The target was acetolactate synthase 2 small subunit from Kangiellaceae, possibly a single domain of it.

Target sequence: MSRTSNIKIIAKNSLGSLERILRLVRHRGFEVSYFEANSYDIEDGLAITMQVTGERQESNLFHQLYKLVDVIEVNLNSHQKVRSCLGND

Starting antibody Fv (heavy chain H:, light chain L:, target residues unprefixed, each chain numbered sequentially): VH: EVQLVESGGGLVQPGKSLKLSCEASGFSIRHDNMHWVRQAPGRGLESVAYIRFIRGEKKYADAVKGRFTVSRDNAKNLLFLQMNILKSEDTAMYYCARLQPGRDYWGQGTMVTVSS VL: DIQMTQSPSSLPASLGDRVTINCQASQDIIIELNWYQQKPGKAPKLLIYYTEFLQDGVPSRFSGSGSGRDSSFTISSLESEDIGSYYCQQSYEKPPTFGPGTKLEIK

In silico complex, binder last:
């Protein structure tokens, strides 16, 4: 059973932070359908919003994300089905 | 070694002000979300104030909103809680804390007593 | 704010007992539930985060489970050093909120 989750991550914007976060999500078996990252130069901060879909438990993903030295916050919105606007491609 | 040391507590009359300080060492408070949590004698834990890493966003418990202000001095690695218009129900041990999964840490607390 | 409840409020137990504490949130918090231990006169100490993961240095006799609104915390075999108060805390919404606490005592 697939579940779609909306995740917000706040991290330090160190070299490679964005890549490590995205790689981890995909390596844990989640498909990314939406991704947005905003940098905050003054704080050396990175704010990421993504929508992920997978059959695995999200708790392990969040635990693994917090193990990344750059990750400060991981916030999960409630599990809600997102209306698809995609055609049959 | 991570340390958080609160100071500035004491006995104060209702309606007066008090400023608490928290000195951090072993990490930079600039890169973490920082919290003030209080505990009235014989009671449970209550979040008071929170200052976020990103943009320094601040949030407060309803009971203290408009009276308390959280702030930080990143250069000196200090977190502050300015408490105005103190009430007897603000009597509590006040903890400075980093509430971060995997890196959670609390200071020893500073006692604030509000009584006439 | 999300309100948290705990049961029982007081829990007398014998050494070696299996101890369980329950926690309920006023709304769905998914897995964003943490457990703290507070010994008399000391600051709280995080034991479990995200419902089930042990903080570094926490003995394996401690465990947590749950999802949604309901969570539980278990000590598989009570030791004398485990005496104190236990609080659940939601971290789903800011500010985080704590349960009222459970006082664990030796019979």

Nothing was measured in the lab; all structures and outcomes came from computational prediction.

## Variant 1

Changing H:proline 101 to threonine in CDR-H3 and L:tyrosine 50 to arginine in CDR-L2 was computed to be unfavorable. H:Thr101 still lay against Tyr66, and L:Arg50 kept the contacts with Phe62, Tyr66 and the Val74 backbone. However, hydrogen bonds from H:Gln100 to the Ile72 backbone and from L:Glu52 to Ser59 disappeared. Rings may suit this aromatic patch better than polar replacements, though neither edit was isolated.

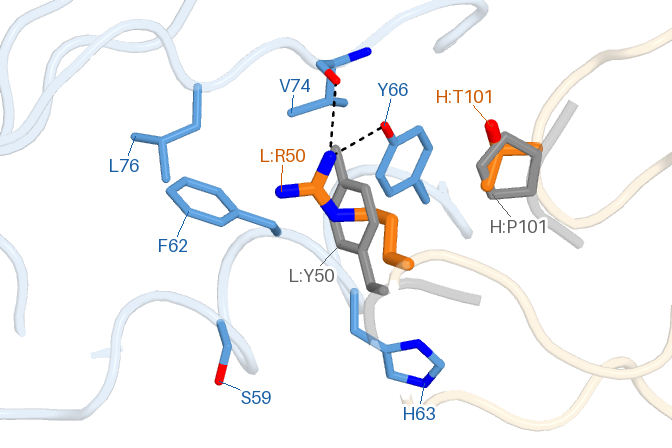
L:tyrosine 50 to arginine and H:proline 101 to threonine near Phe62, Tyr66 and Val74, with old side chains gray, new ones orange and target residues blue. The close-ups each come from a single predicted structure, whose polar contacts are dashed; the description keeps to bonds found in a majority of the models.

## Variant 2

The edit of H:arginine 55 to leucine in CDR-H2 was computed to be neutral, and the starting design remained the incumbent. Leucine also rested on Tyr40 and preserved the backbone hydrogen bond with Glu43, so the positive charge appeared dispensable.

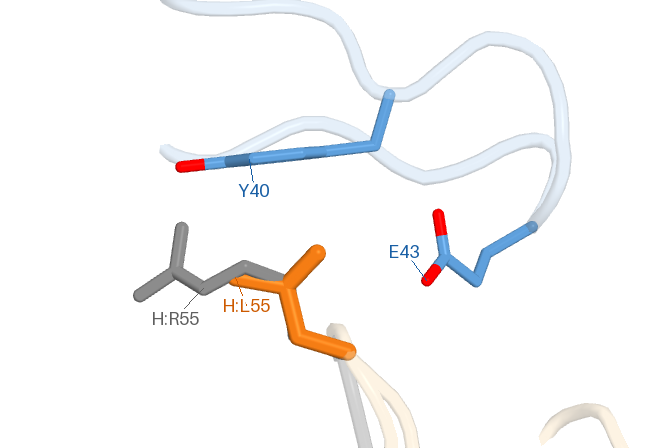
H:arginine 55 to leucine beside Tyr40 and Glu43.

## Variant 3

Editing H:phenylalanine 53 to tyrosine and H:isoleucine 54 to methionine was strongly disfavored by the calculation. The original CDR-H2 pair had covered Ile10, Ala11, Lys12, Tyr40, Gly45 and Ile72, whereas the variant could not be placed reliably on the target. This largely nonpolar strand surface may have had little room for an added hydroxyl or a longer side chain.

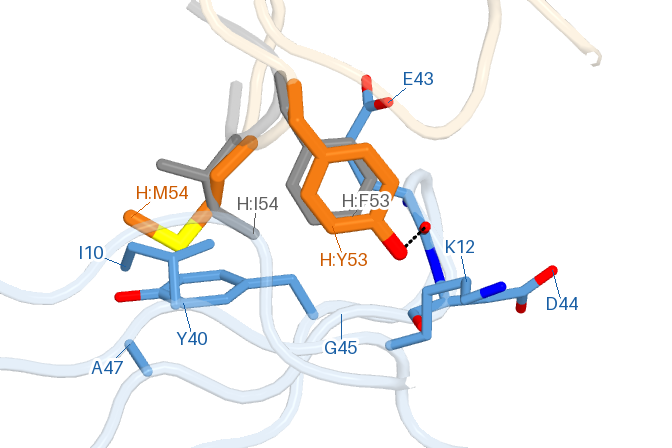
H:phenylalanine 53 to tyrosine and H:isoleucine 54 to methionine near Ile10, Lys12, Tyr40 and Gly45.

## Variant 4

Together, H:arginine 55 to asparagine and H:glutamine 100 to methionine left predicted affinity about level. H:Asn55 left Tyr40 and only grazed Glu43. H:Met100 stayed against Ile72 but gave up Tyr66 and the hydrogen bonds to the Val71 and Ile72 backbone. A new bond from H:Arg103 to the Tyr66 backbone may have offset these losses.

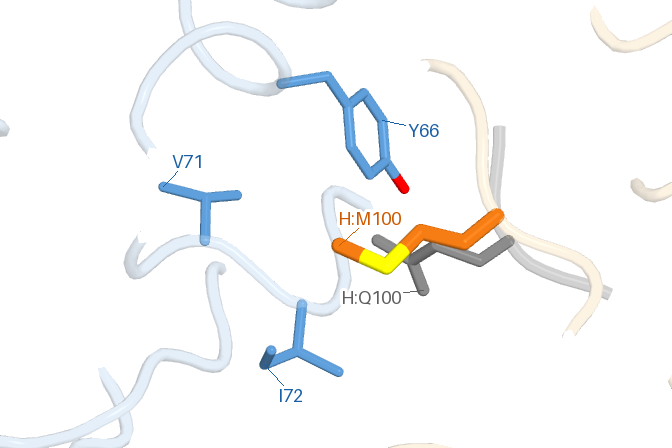
H:glutamine 100 to methionine near Tyr66, Val71 and Ile72.

## Variant 5

Replacing two light-chain residues, L:glutamate 32 to isoleucine in CDR-L1 and L:tyrosine 49 to methionine in the framework, was expected to reduce affinity sharply. The old side chains had hydrogen-bonded to the Leu76 backbone and His63, respectively. Neither replacement could reproduce those bonds, and no dependable binding geometry emerged to show which edit mattered more.

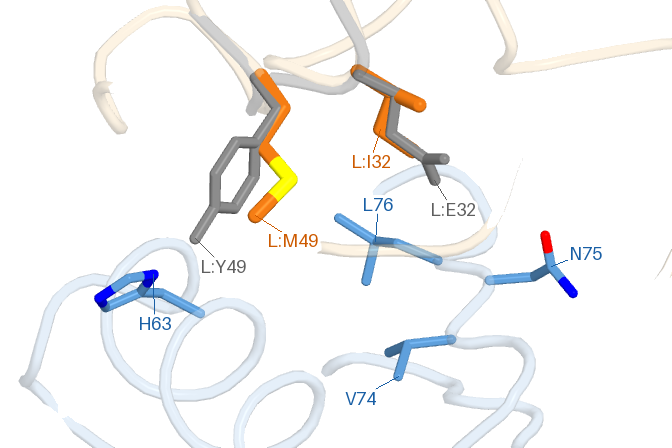
L:glutamate 32 to isoleucine and L:tyrosine 49 to methionine, laid onto the earlier design's pose near His63 and Leu76.

## Variant 6

On its own, L:phenylalanine 53 to leucine in CDR-L2 was disfavored by the calculation. The ring had lain across Ser59 and His63 on a target helix, and with leucine the placement became uncertain. Since both residues are hydrophobic, the broad, flat aromatic face was probably what counted.

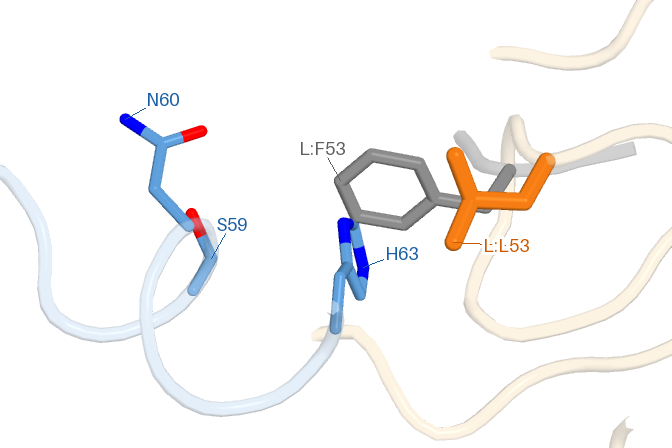
L:phenylalanine 53 to leucine beside Ser59, Asn60 and His63.

## Variant 7

For L:isoleucine 30 to serine in CDR-L1, the calculation showed no clear preference, and the edit was not kept. Isoleucine had leaned on Leu76, which serine hardly reached. That hydrophobic contact seemed to contribute little.

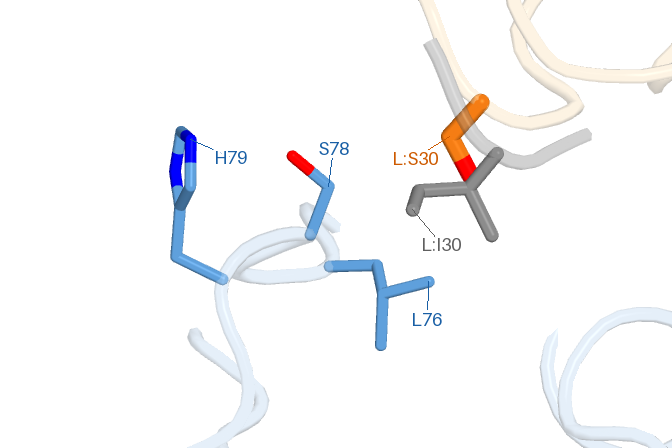
L:isoleucine 30 to serine near Leu76, Ser78 and His79.

## Variant 8

The combination of H:arginine 52 to asparagine in CDR-H2 and H:glycine 102 to methionine in CDR-H3 was computed to be favorable and became the incumbent. H:Asn52 surrendered the salt bridge with Glu73 and only brushed Ile10. Where glycine had made no lasting contact, H:Met102 lay against Tyr66 and Lys67, whose ring and long aliphatic stem suit a flexible nonpolar partner. L:Glu32 also settled against Asn75 and Leu76, and H:His31 bonded to the Glu43 backbone. The added packing plausibly outweighed the lost ion pair, but the edits were not separated.

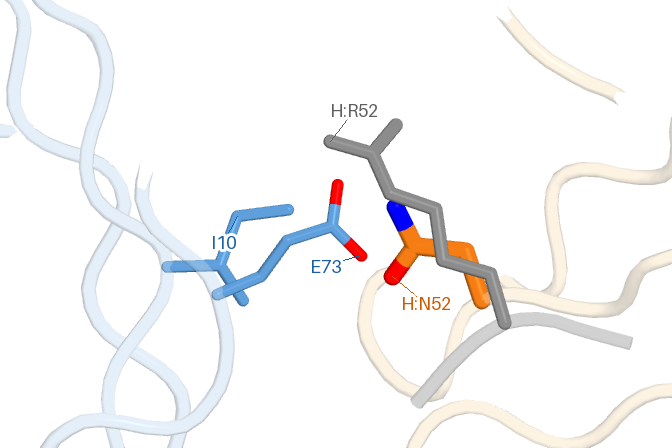
H:arginine 52 to asparagine near Ile10 and Glu73.

## Variant 9

The single edit of L:proline 96 to tyrosine in CDR-L3 was expected to enhance affinity, and it joined the incumbent. Proline had made no persistent target contact, and tyrosine only skimmed Glu73 and Asn75. Elsewhere, H:Ile54 reached Leu46 and L:Tyr92 reached Leu76, while H:Gln100 lost its bond to the Ile72 backbone. The benefit may have been indirect, through the seating of the loops.

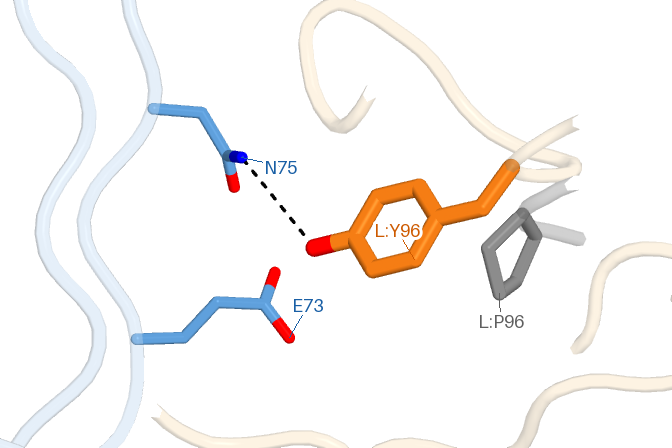
L:proline 96 to tyrosine beside Glu73 and Asn75.

## Variant 10

Changing L:glutamate 32 to phenylalanine was computed to be strongly unfavorable. Glutamate had hydrogen-bonded to Asn75 and the Leu76 backbone, while the ring offered only nonpolar contact with Phe62 and Leu76. L:Ser91 and L:Lys94 also lost their bonds with Asn75, and L:Tyr92 came off Leu76. In this setting, the new packing apparently could not make up for the dismantled polar network.

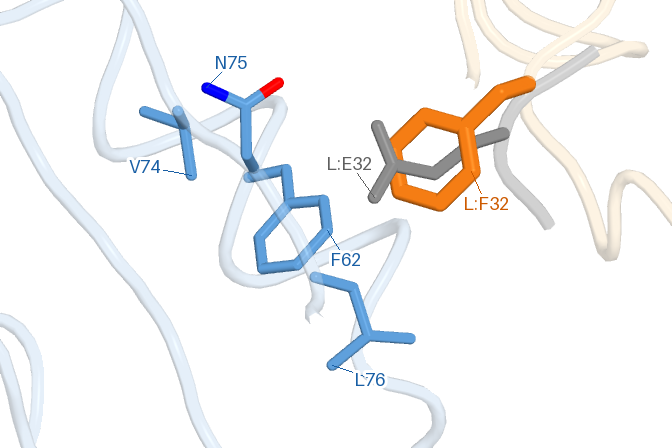
L:glutamate 32 to phenylalanine near Phe62, Asn75 and Leu76.

## Variant 11

The calculation disfavored H:histidine 31 to alanine in CDR-H1 paired with L:tyrosine 92 to leucine in CDR-L3. Histidine had rested on Lys12 and bonded to the Glu43 backbone, whereas alanine made only glancing contact with Lys12 and Ile72. L:Leu92 retained Leu76 but lacked the hydroxyl to bond with Ser78. Either polar loss could have contributed.

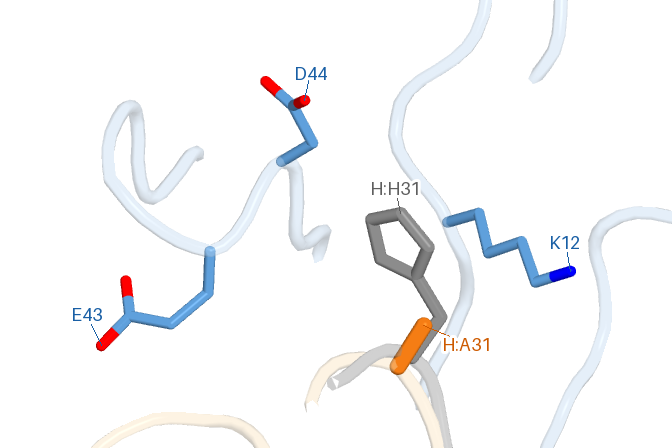
H:histidine 31 to alanine near Lys12, Glu43 and Asp44.

## Variant 12

Combining H:arginine 55 to phenylalanine, H:glutamine 100 to serine and L:phenylalanine 53 to valine was expected to reduce affinity. H:Phe55 kept Tyr40 but lost the backbone bond with Glu43. The short H:Ser100 bonded to the backbone of Ile72 instead of Val71 and no longer nestled against Tyr66 and Ile72. L:Val53 held Ser59 and His63 but missed Asn60, and L:Tyr50 lost a bond to Tyr66. The result agreed with an aromatic preference at L:53 without isolating it.

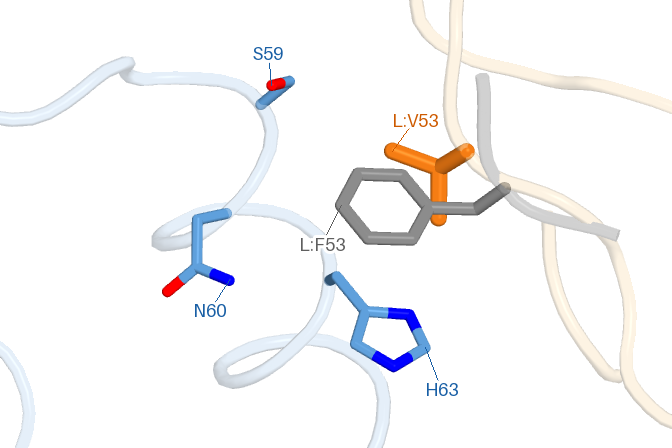
L:phenylalanine 53 to valine beside Ser59, Asn60 and His63.

## Variant 13

Editing L:tyrosine 49 to phenylalanine and L:phenylalanine 53 to tyrosine was neither favored nor disfavored by the calculation, so the incumbent stood. L:Phe49 traded its hydrogen bond with His63 for packing. L:Tyr53 preserved the contacts with Ser59, Asn60 and His63 and added a bond to Asn60. With both rings present, moving the hydroxyl seemed to be tolerated.

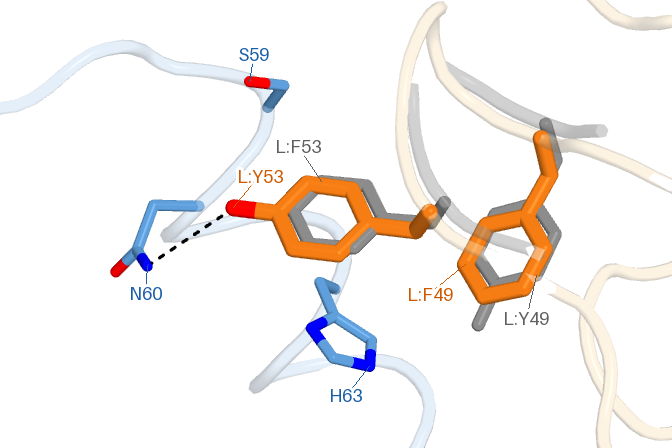
L:phenylalanine 53 to tyrosine and L:tyrosine 49 to phenylalanine near Ser59, Asn60 and His63.

## Variant 14

Affinity was expected to fall with H:proline 101 to tyrosine. Both residues contacted Tyr66, but H:Gln100 shifted its backbone partner from Val71 to Ile72, and L:Tyr50 lost its bond to Tyr66. Proline restricts backbone motion and may have held CDR-H3 in a useful shape, which would also fit the threonine result.

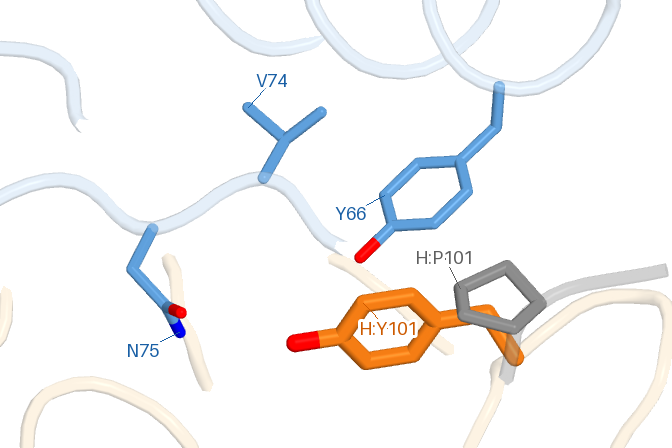
H:proline 101 to tyrosine near Tyr66, Val74 and Asn75.

## Variant 15

The pairing of L:glutamate 32 to lysine and L:phenylalanine 53 to proline was computed to be highly unfavorable. The incumbent had engaged Asn75 and Leu76 through the glutamate, and Ser59, Asn60 and His63 through the ring. The variant yielded no trustworthy complex. Lysine cannot accept hydrogen bonds as glutamate does, and proline removed the aromatic face, so either edit could have been responsible.

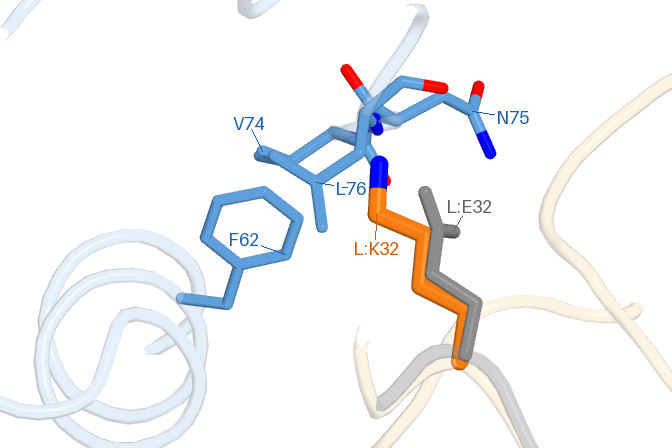
L:glutamate 32 to lysine, laid onto the earlier design's pose near Phe62, Asn75 and Leu76.

## Variant 16

A variant carrying H:arginine 55 to glycine, L:glutamate 32 to glutamine and L:tyrosine 96 to phenylalanine was disfavored by the calculation. L:Gln32 kept the bond to the Leu76 backbone but lost Asn75, and neither H:Gly55 nor L:Phe96 stayed in touch with the target. H:Ile54 also left Ile10 and Gly45, and H:Tyr50 lost a bond to Glu73. A new salt bridge from H:Arg30 to Glu43 apparently did not cover these scattered losses.

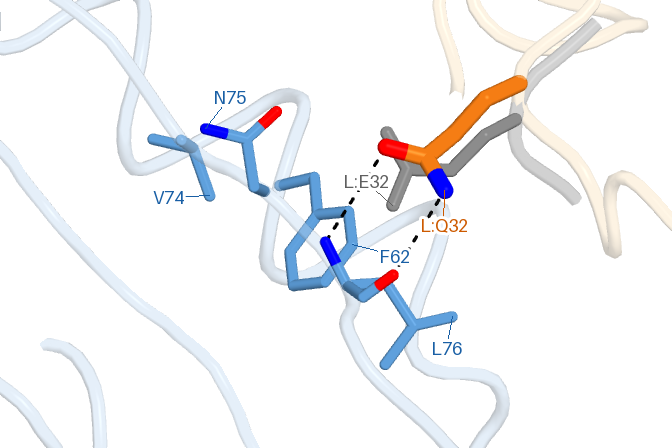
L:glutamate 32 to glutamine near Phe62, Asn75 and Leu76.

## Variant 17

Introducing H:aspartate 32 to asparagine in CDR-H1 with L:isoleucine 31 to tyrosine and L:glutamate 32 to phenylalanine in CDR-L1 was favored by the calculation, and all three entered the incumbent. H:Asn32 only grazed Ile72, as aspartate had. L:Tyr31 extended isoleucine's footprint on Ser59 and Phe62 to Gln57 and Glu58, hydrogen-bonding to the latter. L:Phe32 again exchanged its polar bonds for contact with Phe62 and Leu76, while L:Ile30 left Leu76 and L:Glu52 lost its bond to Ser59.

The same phenylalanine edit had been strongly unfavorable alone, so its companions reversed the outcome. The contacts pointed to L:Tyr31, which perhaps anchored the loop so that both rings could close around Phe62, but removing the charge at H:32 may also have helped.

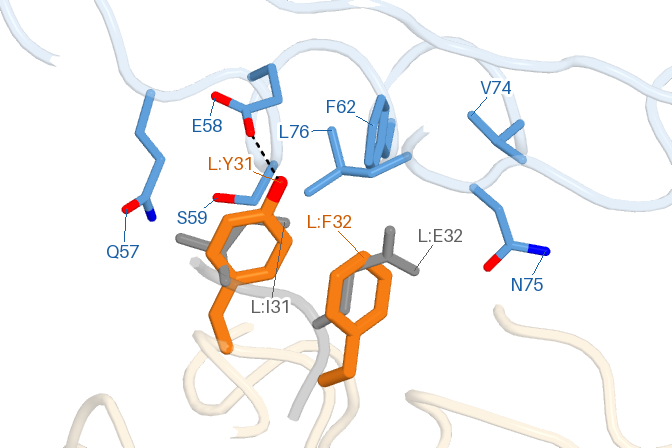
L:isoleucine 31 to tyrosine and L:glutamate 32 to phenylalanine near Gln57, Glu58, Phe62 and Leu76.

## Variant 18

The edit of L:leucine 33 to valine in CDR-L1 was expected to leave affinity essentially unchanged and was not adopted. Neither side chain had sustained contact with the target, and the loop seemed to accept the smaller one.

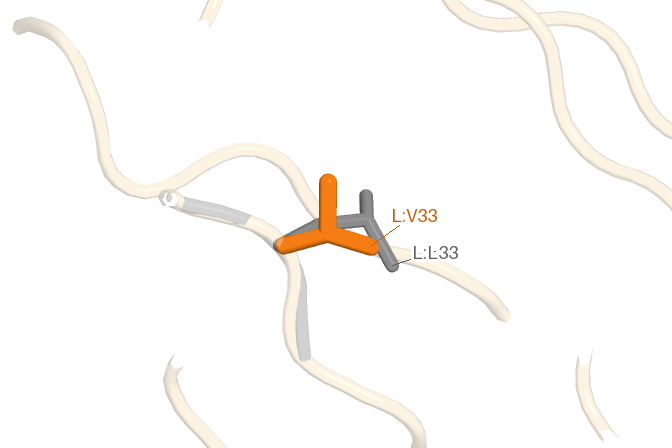
L:leucine 33 to valine, with no target residue close enough to be drawn.

## The final design

Variant 17 was the best overall, carrying H:Asn32, H:Asn52, H:Met102, L:Tyr31, L:Phe32 and L:Tyr96. It was computed to be far more favorable than the start, although its predicted interface was only moderately confident.

Final sequence: VH: EVQLVESGGGLVQPGKSLKLSCEASGFSIRHNNMHWVRQAPGRGLESVAYINFIRGEKKYADAVKGRFTVSRDNAKNLLFLQMNILKSEDTAMYYCARLQPMRDYWGQGTMVTVSS VL: DIQMTQSPSSLPASLGDRVTINCQASQDIIYFLNWYQQKPGKAPKLLIYYTEFLQDGVPSRFSGSGSGRDSSFTISSLESEDIGSYYCQQSYEKPYTFGPGTKLEIK

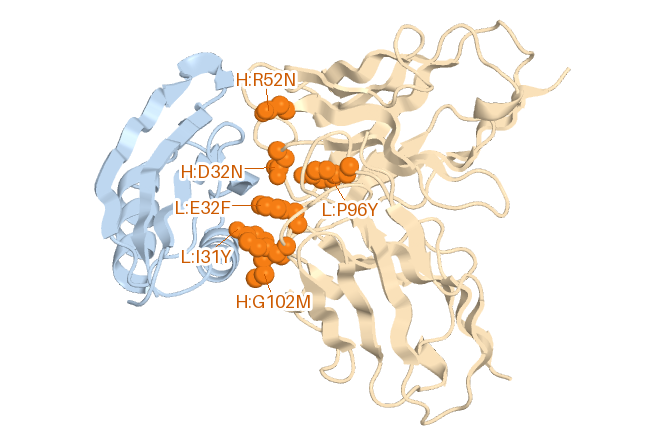
The final complex, with the target pale blue, the binder pale orange and side chains that differ from the start as orange spheres.

## What the predictions favored

On the target helix, the predictions favored aromatic coverage: L:Tyr31 and L:Phe32 around Phe62, L:Tyr50 across Phe62 and Tyr66, and rings at L:49 and L:53 beside His63. Around Tyr66 and Lys67, the preferred designs had rigid H:Pro101 and nonpolar H:Met102, with H:Gln100 and H:Arg103 bonding to nearby target backbone.

On the strands, the calculation favored keeping hydrophobic H:Phe53 and H:Ile54 over Ile10 and Gly45, H:His31 against Lys12, and tyrosine at L:96. H:Arg30 and L:Lys94 formed salt bridges with Asp44 and Glu73, although the original bridge from H:Arg52 was expendable. H:55, L:30 and L:33 tolerated some substitution.

The changes to avoid, by these predictions, were a nonaromatic residue at L:53, replacement of H:Pro101, and joint enlargement of H:Phe53 and H:Ile54. Giving up L:Glu32 was also disfavored, except when phenylalanine arrived together with L:Tyr31 and H:Asn32.